# Fitting a nanobody to an acidic YARHG domain

This site poses a problem of mixed chemistry: acidic side chains, which are costly to bury without partners, lie among aromatic and aliphatic ones that favor being covered. The target is a YARHG domain-containing protein from an unclassified Clostridium, and the binder is a nanobody. All structures and binding effects here are computed, not measured, and may be mistaken.

Target sequence: MAENTNTQDDYYIFPDSDSRYYTEDELRMCADEELRLGRNEIYARHGYIFGSADLNSYFQSMNWYHGYLTADQFDDSVLNEYERANLDMIKREEEWRK

Starting nanobody: EVQLVESGGGLVQAGDSLRLSCTASGRLSDFKAAAWFRQAPGKEREFVSVIFLFFGSTDYADSVRGRFSISADSAKNTVYLQMNSLKPEDTAVYYCAVNRRYHFGLRSGPNKYAHWGQGTQVTVSS

Modelled complex:
Amino acid sequence: MAENTNTQDDYYIFPDSDSRYYTEDELRMCADEELRLGRNEIYARHGYIFGSADLNSYFQSMNWYHGYLTADQFDDSVLNEYERANLDMIKREEEWRK
Amino acid sequence: EVQLVESGGGLVQAGDSLRLSCTASGRLSDFKAAAWFRQAPGKEREFVSVIFLFFGSTDYADSVRGRFSISADSAKNTVYLQMNSLKPEDTAVYYCAVNRRYHFGLRSGPNKYAHWGQGTQVTVSS
């Protein structure tokens, strides 16, 4: 029986996004997918429910994820100073790569 | 514990193509990322390419973009690196690596990968 020992994952792409500031140099080392998923992870850690099917599928595969806030219900005030700064930095890097 | 075996290396001339393969002993679908790195004599191991297995998206070092192509076949538990228009500067030992997780800096940080193959030599003569 080799089928069911790996049911869900239990990790963060950016585990310290709530406790330190990221730099441009660090984010330049991230692939596009890390930036996109890590940015959305900051919201996911606070219970954000994603409308996009691919993001929803990804975060539901994570044992830590529990979505309970729709976009209309979500309030940015739950994010701390590190998270807000890191979101801005990640978004800037993503825009720069376009 | 996963084992990775690279193959397809060899001696070629500038302008030639090679295709490297990396076969995993376990299910490739258990991993989030698969990557190729390379190490030339006297240099640090450097990032070449990564494929994100969940979405199928790819990324490349600037030095190989447009010449190399990474792909995966989960049915065969194999990751490929197609190397076109090879240059002497591409001479290196090529390593494949996988990780069950996305780690910060997967593009250029070899210490971010948990499992490595033994490498395959690519030598490009002028």
């Amino acid at each position: 029986m080799a089928e069911n020992t790996n049911t869900q994952d239990d990790y963060y792409i950016f585990p310290d996004s709530d406790s330190r500031y990221y730099t441009e140099d660090e984010l330049r080392m991230c692939a596009d997918e890390e930036l996109r998923l890590g940015r959305n992870e900051i919201y996911a850690r606070h219970g954000y429910i994603f409308g996009s099917a691919d993001l929803n599928s990804y975060f539901q595969s994570m044992n830590w994820y529990h979505g309970y806030l729709t976009a209309d219900q979500f309030d940015d005030s739950v994010l701390n100073e590190y998270e807000r700064a890191n979101l801005d930095m990640i978004k800037r890097e993503e825009e720069w790569r376009k | 514990e996963v084992q990775l075996v690279e193959s397809g290396g060899g001696l070629v001339q500038a302008g030639d193509s090679l295709r490297l393969s990396c076969t995993a002993s376990g299910r490739l679908s258990d991993f989030k990322a698969a990557a190729w790195f390379r190490q030339a004599p006297g240099k640090e191991r450097e990032f070449v390419s990564v494929i994100f297995l969940f979405f199928g998206s790819t990324d490349y070092a600037d030095s190989v973009r447009g010449r190399f192509s990474i792909s995966a076949d989960s049915a065969k538990n194999t990751v490929y690196l197609q190397m076109n228009s090879l240059k002497p500067e591409d001479t290196a030992v090529y390593y494949c690596a996988v990780n069950r997780r996305y780690h910060f800096g997967l593009r250029s940080g070899p210490n971010k990968y948990a499992h490595w193959g033994q490498g395959t030599q690519v030598t490009v003569s002028s």

Numbering runs sequentially along each chain, not by an antibody scheme. Every mutation is in the binder, and each mutant is built from and compared with the reference, the best design so far.

## Mutant 1

Problem: Binder S57, in CDR2, hydrogen-bonds to target E33. What does S57->N do?

Solution: The mutant ranks lower, and no reliable binding pose emerges. Asparagine can also donate a hydrogen bond, but its longer amide may not fit the spacing that suits serine.

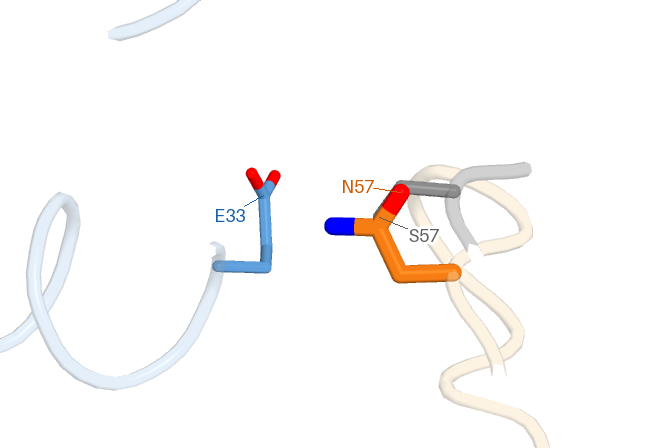
S57->N near target E33, with the old side chain gray, the new one orange and target residues blue. Only one of the repeated predictions is pictured each time, with dashes for its possible hydrogen bonds; the description keeps to bonds found in a majority of the models.

## Mutant 2

Problem: Binder F104, in CDR3, rests against target F14, Y22, E26 and C30. How does F104->K fare?

Solution: Predicted affinity decreases, and the complex cannot be modelled with confidence. Although E26 offers an opposite charge, this largely nonpolar patch probably prefers a ring to a flexible cation.

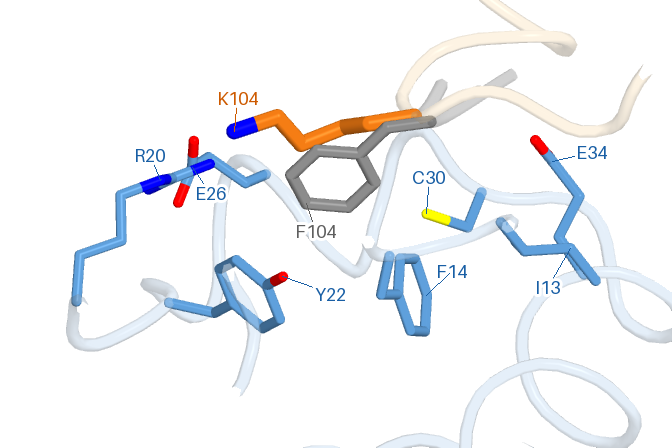
F104->K laid onto the earlier pose, with target F14, Y22, E26 and C30.

## Mutant 3

Problem: Binder Y102, in CDR3, contacts target Y11, I13, L37 and Y58 and makes a backbone hydrogen bond to Y11. What follows from Y102->L?

Solution: This mutant ranks higher and becomes the reference. Leucine keeps only the I13 and Y58 contacts, but binder F104 gains a backbone-to-backbone hydrogen bond with target I13. Removing the bulky ring may let the loop settle better.

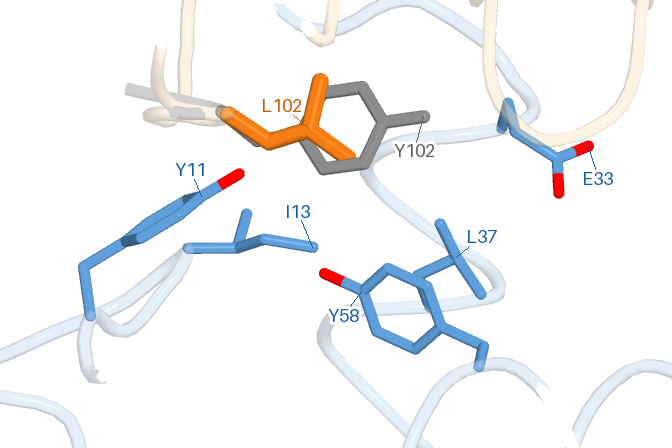
Y102->L among target Y11, I13, L37 and Y58.

## Mutant 4

Problem: Binder F54, in CDR2, lies against target S57 and Y58. What is the effect of F54->Y?

Solution: The mutation is computed to be unfavorable. Tyrosine keeps Y58 but loses target S57, and binder F104 loses target Y22. Binder D59 gains a hydrogen bond to the target D32 backbone, apparently too little to offset the poorer packing.

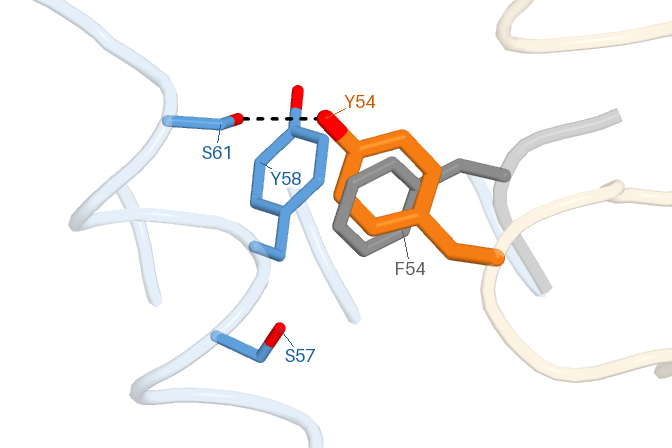
F54->Y beside target S57, Y58 and S61.

## Mutant 5

Problem: Binder S57 bonds to target E33, L102 contacts target I13 and Y58, and F104 covers the patch around target F14. How does S57->T + L102->H + F104->S compare?

Solution: It ranks far lower, with no dependable pose. Losing the F104 ring is a plausible cause, but the mutations cannot be judged separately.

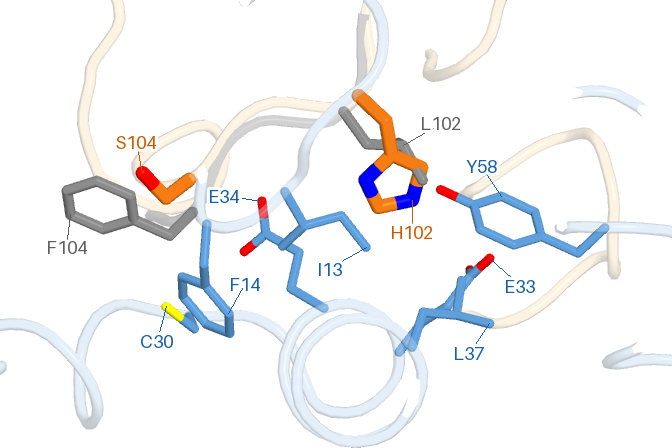
F104->S and L102->H, with target I13, F14, C30 and Y58.

## Mutant 6

Problem: Binder L106, in CDR3, leans on target E34 and hydrogen-bonds to it through the backbone. What does L106->I do?

Solution: Predicted affinity decreases. The E34 contacts persist, and binder D59 and R107 gain contacts with target D32 and M29, respectively. However, binder L102 loses target Y58, and F104 loses its bond to target I13. Branching closer to the backbone may disturb the loop.

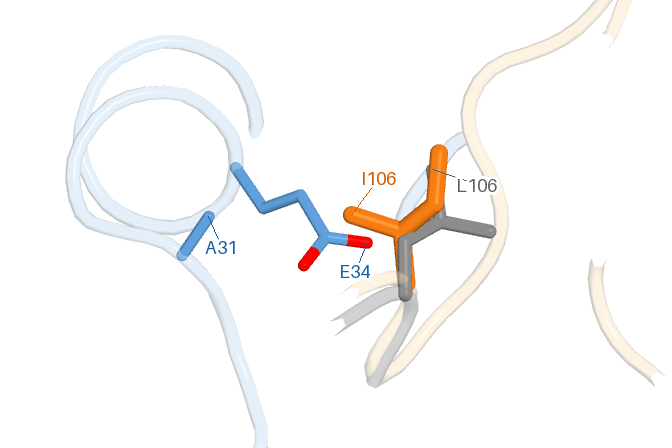
L106->I near target A31 and E34.

## Mutant 7

Problem: Binder R101, in CDR3, lies against target Y11. How does R101->T fare?

Solution: The mutation is computed to be favorable and is carried forward. Threonine contacts target Q8 as well as Y11, binder R107 reaches target M29, and binder D59 no longer sits close to the like-charged target D32. The gain may come from these small adjustments across the interface.

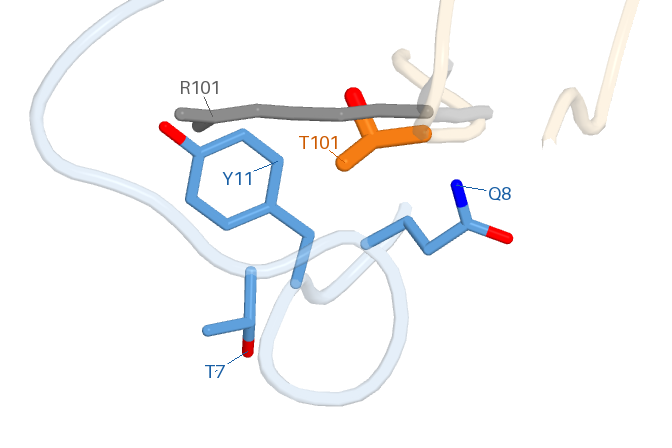
R101->T near target T7, Q8 and Y11.

## Mutant 8

Problem: In CDR3, binder T101 contacts target Q8 and Y11, L102 contacts target I13 and Y58, and P110 has no consistent partner. What follows from T101->R + L102->D + P110->L?

Solution: The mutant ranks far higher and is the new reference. R101 only grazes target D10 and Y11, D102 only grazes target Y11 and P15, and L110 has no lasting contact.

Elsewhere, binder K32 meets target Y11, and binder D59 bonds to the target D32 backbone, though their like charges are close again. The F104 bond to target I13 and the R107 packing against target M29 disappear. These contacts do not explain so large a gain. A change in loop shape is possible, and no single mutation can take the credit.

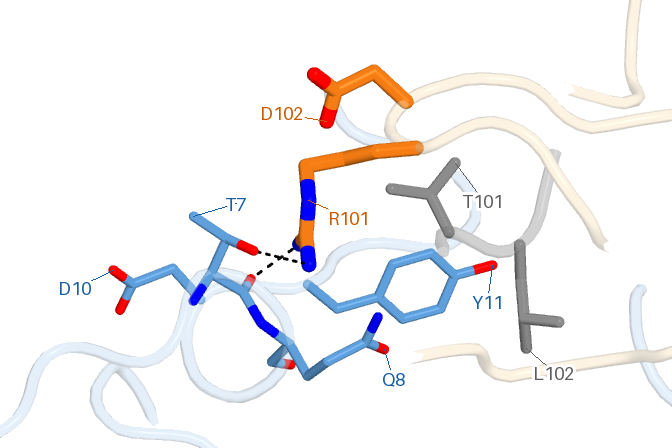
T101->R and L102->D, with the old binder laid onto the new pose, near target Q8, D10 and Y11.

## Mutant 9

Problem: Binder F52, in CDR2, covers target A31, E33 and E34. What is the effect of F52->L?

Solution: The mutant ranks lower. The pose shifts, leaving leucine just brushing target Y11 and L37. Binder D59 and S108 gain contacts, but binder F54 loses target S57 and Y58, and F55 loses target L37. The flat ring probably helps seat the whole of CDR2.

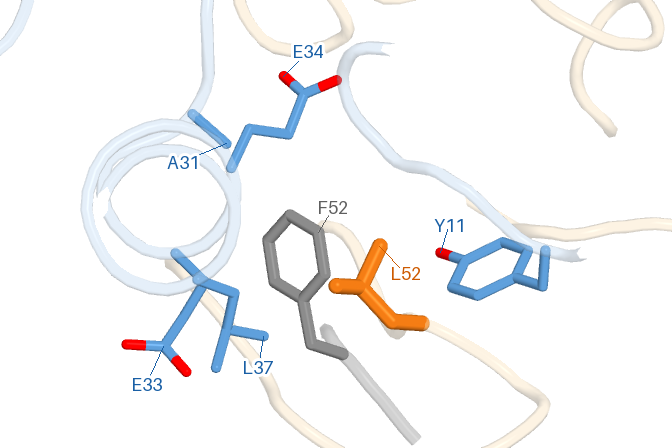
F52->L with target Y11, A31, E33, E34 and L37.

## Mutant 10

Problem: Binder F52 covers target A31, E33 and E34, and its CDR2 neighbor F55 contacts target L37, D54 and Y58. N99, in CDR3, skims target Y11. How does F52->Y + F55->M + N99->S compare?

Solution: Predicted affinity decreases sharply, and the binder has no trustworthy placement. Altering both phenylalanines may spoil the CDR2 packing, though N99->S could also contribute.

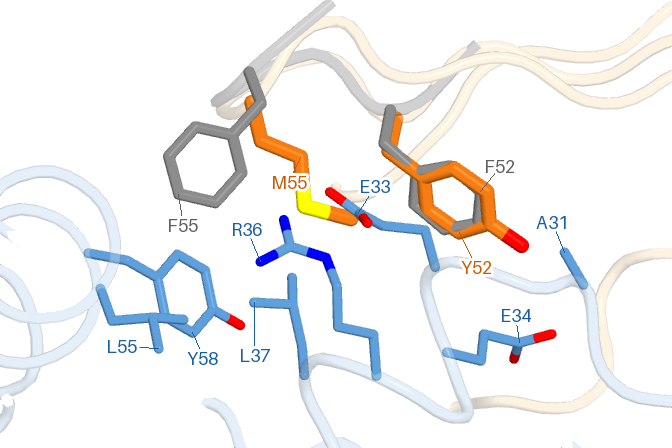
F55->M and F52->Y laid onto the earlier pose, with target A31, E33, E34, L37 and Y58.

## Mutant 11

Problem: Binder F52 rests on target A31, E33 and E34. In CDR3, N99 lightly touches target Y11, and H103 lightly touches target Y11 and E34. What does F52->L + N99->T + H103->F do?

Solution: The combination is computed to be strongly unfavorable, and its pose is uncertain. F52->L already ranks lower alone, so it probably accounts for part of the loss.

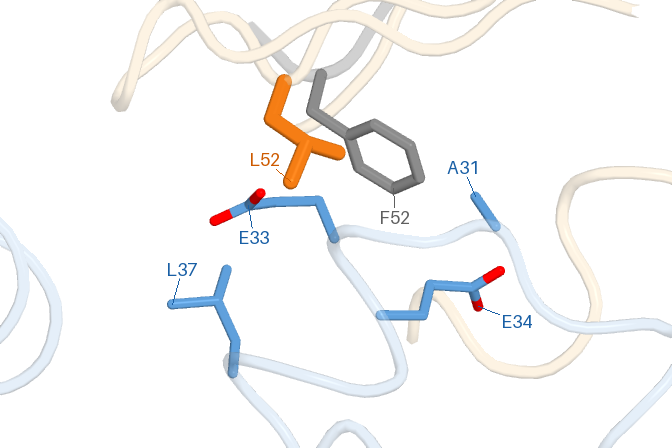
F52->L near target A31, E33, E34 and L37.

## Mutant 12

Problem: Binder H103 makes only glancing contact with target Y11 and E34. How does H103->F fare alone?

Solution: It ranks far lower. Phenylalanine brushes target Y11, Y12, I13 and E34 without firm packing. The contacts do not explain the drop, but histidine's smaller, polar ring may support the loop's shape.

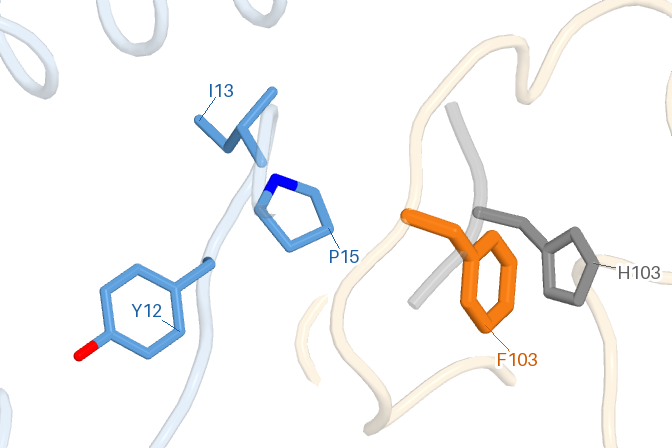
H103->F near target Y12, I13 and P15.

## Mutant 13

Problem: Binder F104 still sits against target F14, Y22, E26 and C30. What follows from F104->V?

Solution: A large decrease in predicted affinity follows. Valine contacts target I13, F14 and C30 but misses Y22 and E26. Together with the lysine result, this suggests that the patch needs a side chain that is both broad and nonpolar.

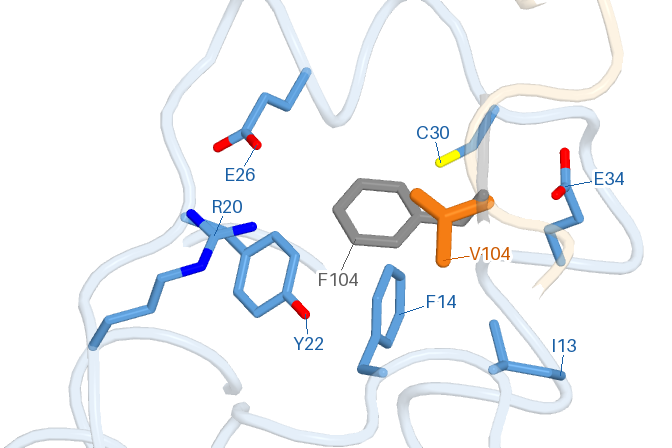
F104->V among target I13, F14, Y22, E26 and C30.

## Mutant 14

Problem: Binder L106 lies against target E34, and its backbone now bonds to both target E34 and M29. What is the effect of L106->R?

Solution: The mutant ranks far lower and yields no convincing pose. Despite the nearby acids, a long charged side chain may fit poorly where the backbone approaches the target so closely. As with isoleucine, shape seems to matter.

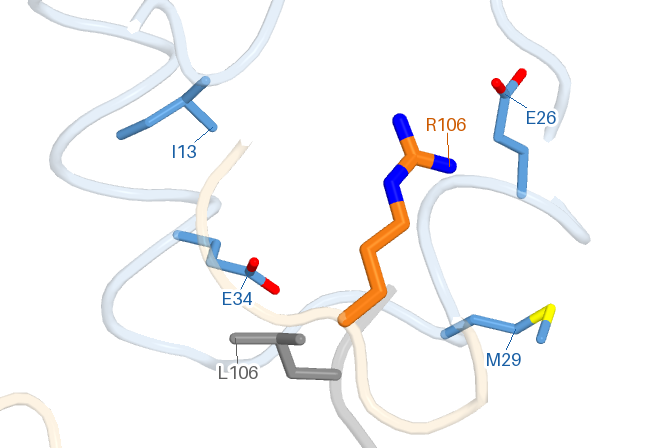
L106->R near target I13, E26, M29 and E34.

## Mutant 15

Problem: Binder F55 nestles against target L37, D54 and Y58. What does F55->N do?

Solution: The mutation is computed to be strongly unfavorable. Asparagine trades that packing for a hydrogen bond to target E33. Binder S57 and R101 gain contacts, while F54 loses target S57 and R107 loses target A31. A polar bond probably cannot repay the uncovering of nonpolar surface.

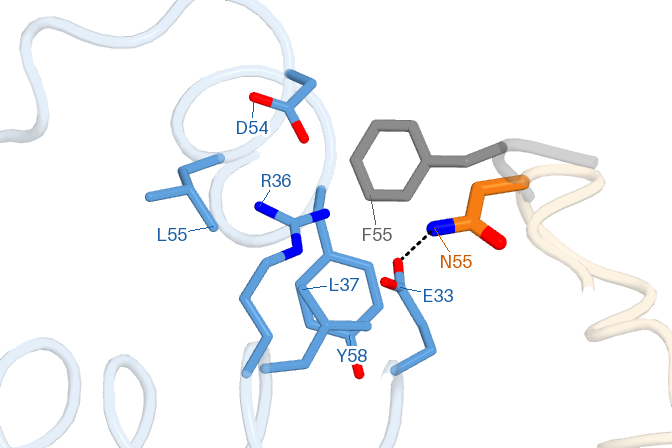
F55->N with target E33, L37, D54 and Y58.

## Mutant 16

Problem: Binder D30, in CDR1, has no regular target contact. F52 covers target A31, E33 and E34, and L106 holds target M29 and E34. How does D30->W + F52->R + L106->S compare?

Solution: It ranks far lower, with no credible pose. Other replacements at binder positions 52 and 106 also lose ground, making both likely contributors, though neither is isolated here.

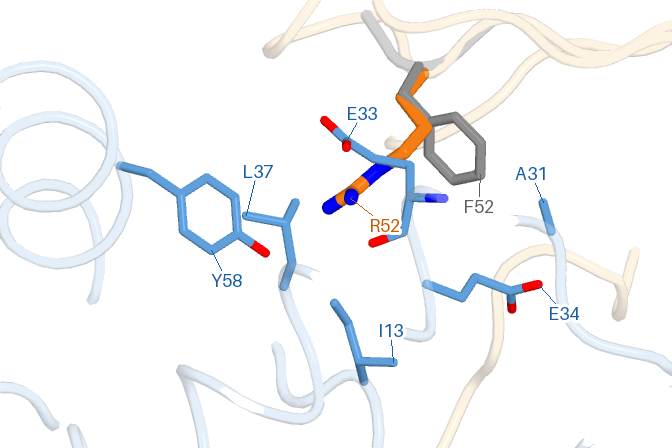
F52->R laid onto the earlier pose, with target A31, E33, E34 and L37.

## Mutant 17

Problem: Binder D30 lacks a persistent partner on the target. How does D30->N fare alone?

Solution: Predicted affinity is essentially unchanged, and the reference stays. Asparagine also makes no lasting contact, so the charge here seems to matter little.

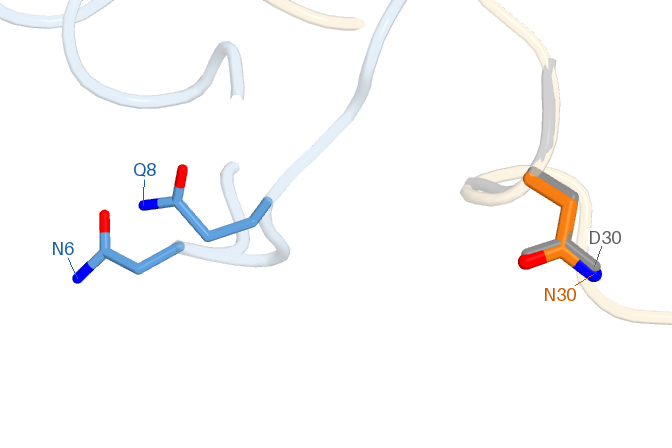
D30->N with target N6 and Q8.

## What this target wants

Mutant 8 is the best design overall, ranking far higher than the start with a confidently predicted interface. Because position 101 returns to arginine, its net mutations are Y102->D + P110->L.

Final nanobody: EVQLVESGGGLVQAGDSLRLSCTASGRLSDFKAAAWFRQAPGKEREFVSVIFLFFGSTDYADSVRGRFSISADSAKNTVYLQMNSLKPEDTAVYYCAVNRRDHFGLRSGLNKYAHWGQGTQVTVSS

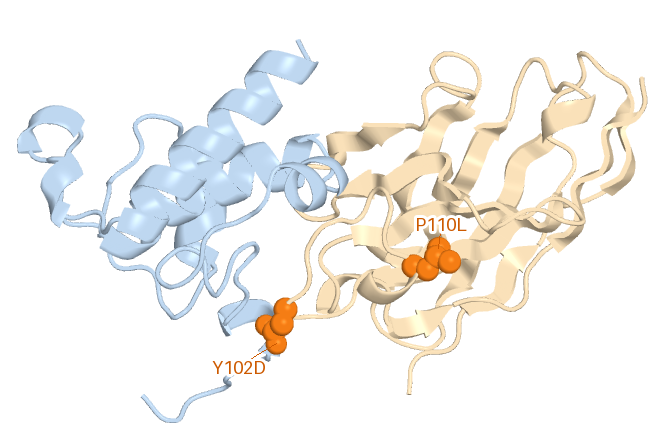
The final complex, with the target pale blue, the binder pale orange and side chains that differ from the start as orange spheres.

The predictions favor phenylalanines at the heart of the interface. Binder F104 covers target F14, Y22, E26 and C30, while F52 covers target A31, E33 and E34. Binder F54 and F55 share target Y58, with F55 also reaching L37.

Close polar contacts complete the fit. The models favor a small serine at binder position 57 for target E33, and leucine at 106, where the CDR3 backbone bonds to target E34 and M29. They also prefer histidine to phenylalanine at binder position 103, despite its slight contacts. Positions 101 and 102 tolerate more variety, and 102 needs no aromatic ring.

The predictions argue against shrinking the phenylalanines, making them more polar, or placing a positive charge at 104 or 106 simply because the target is acidic.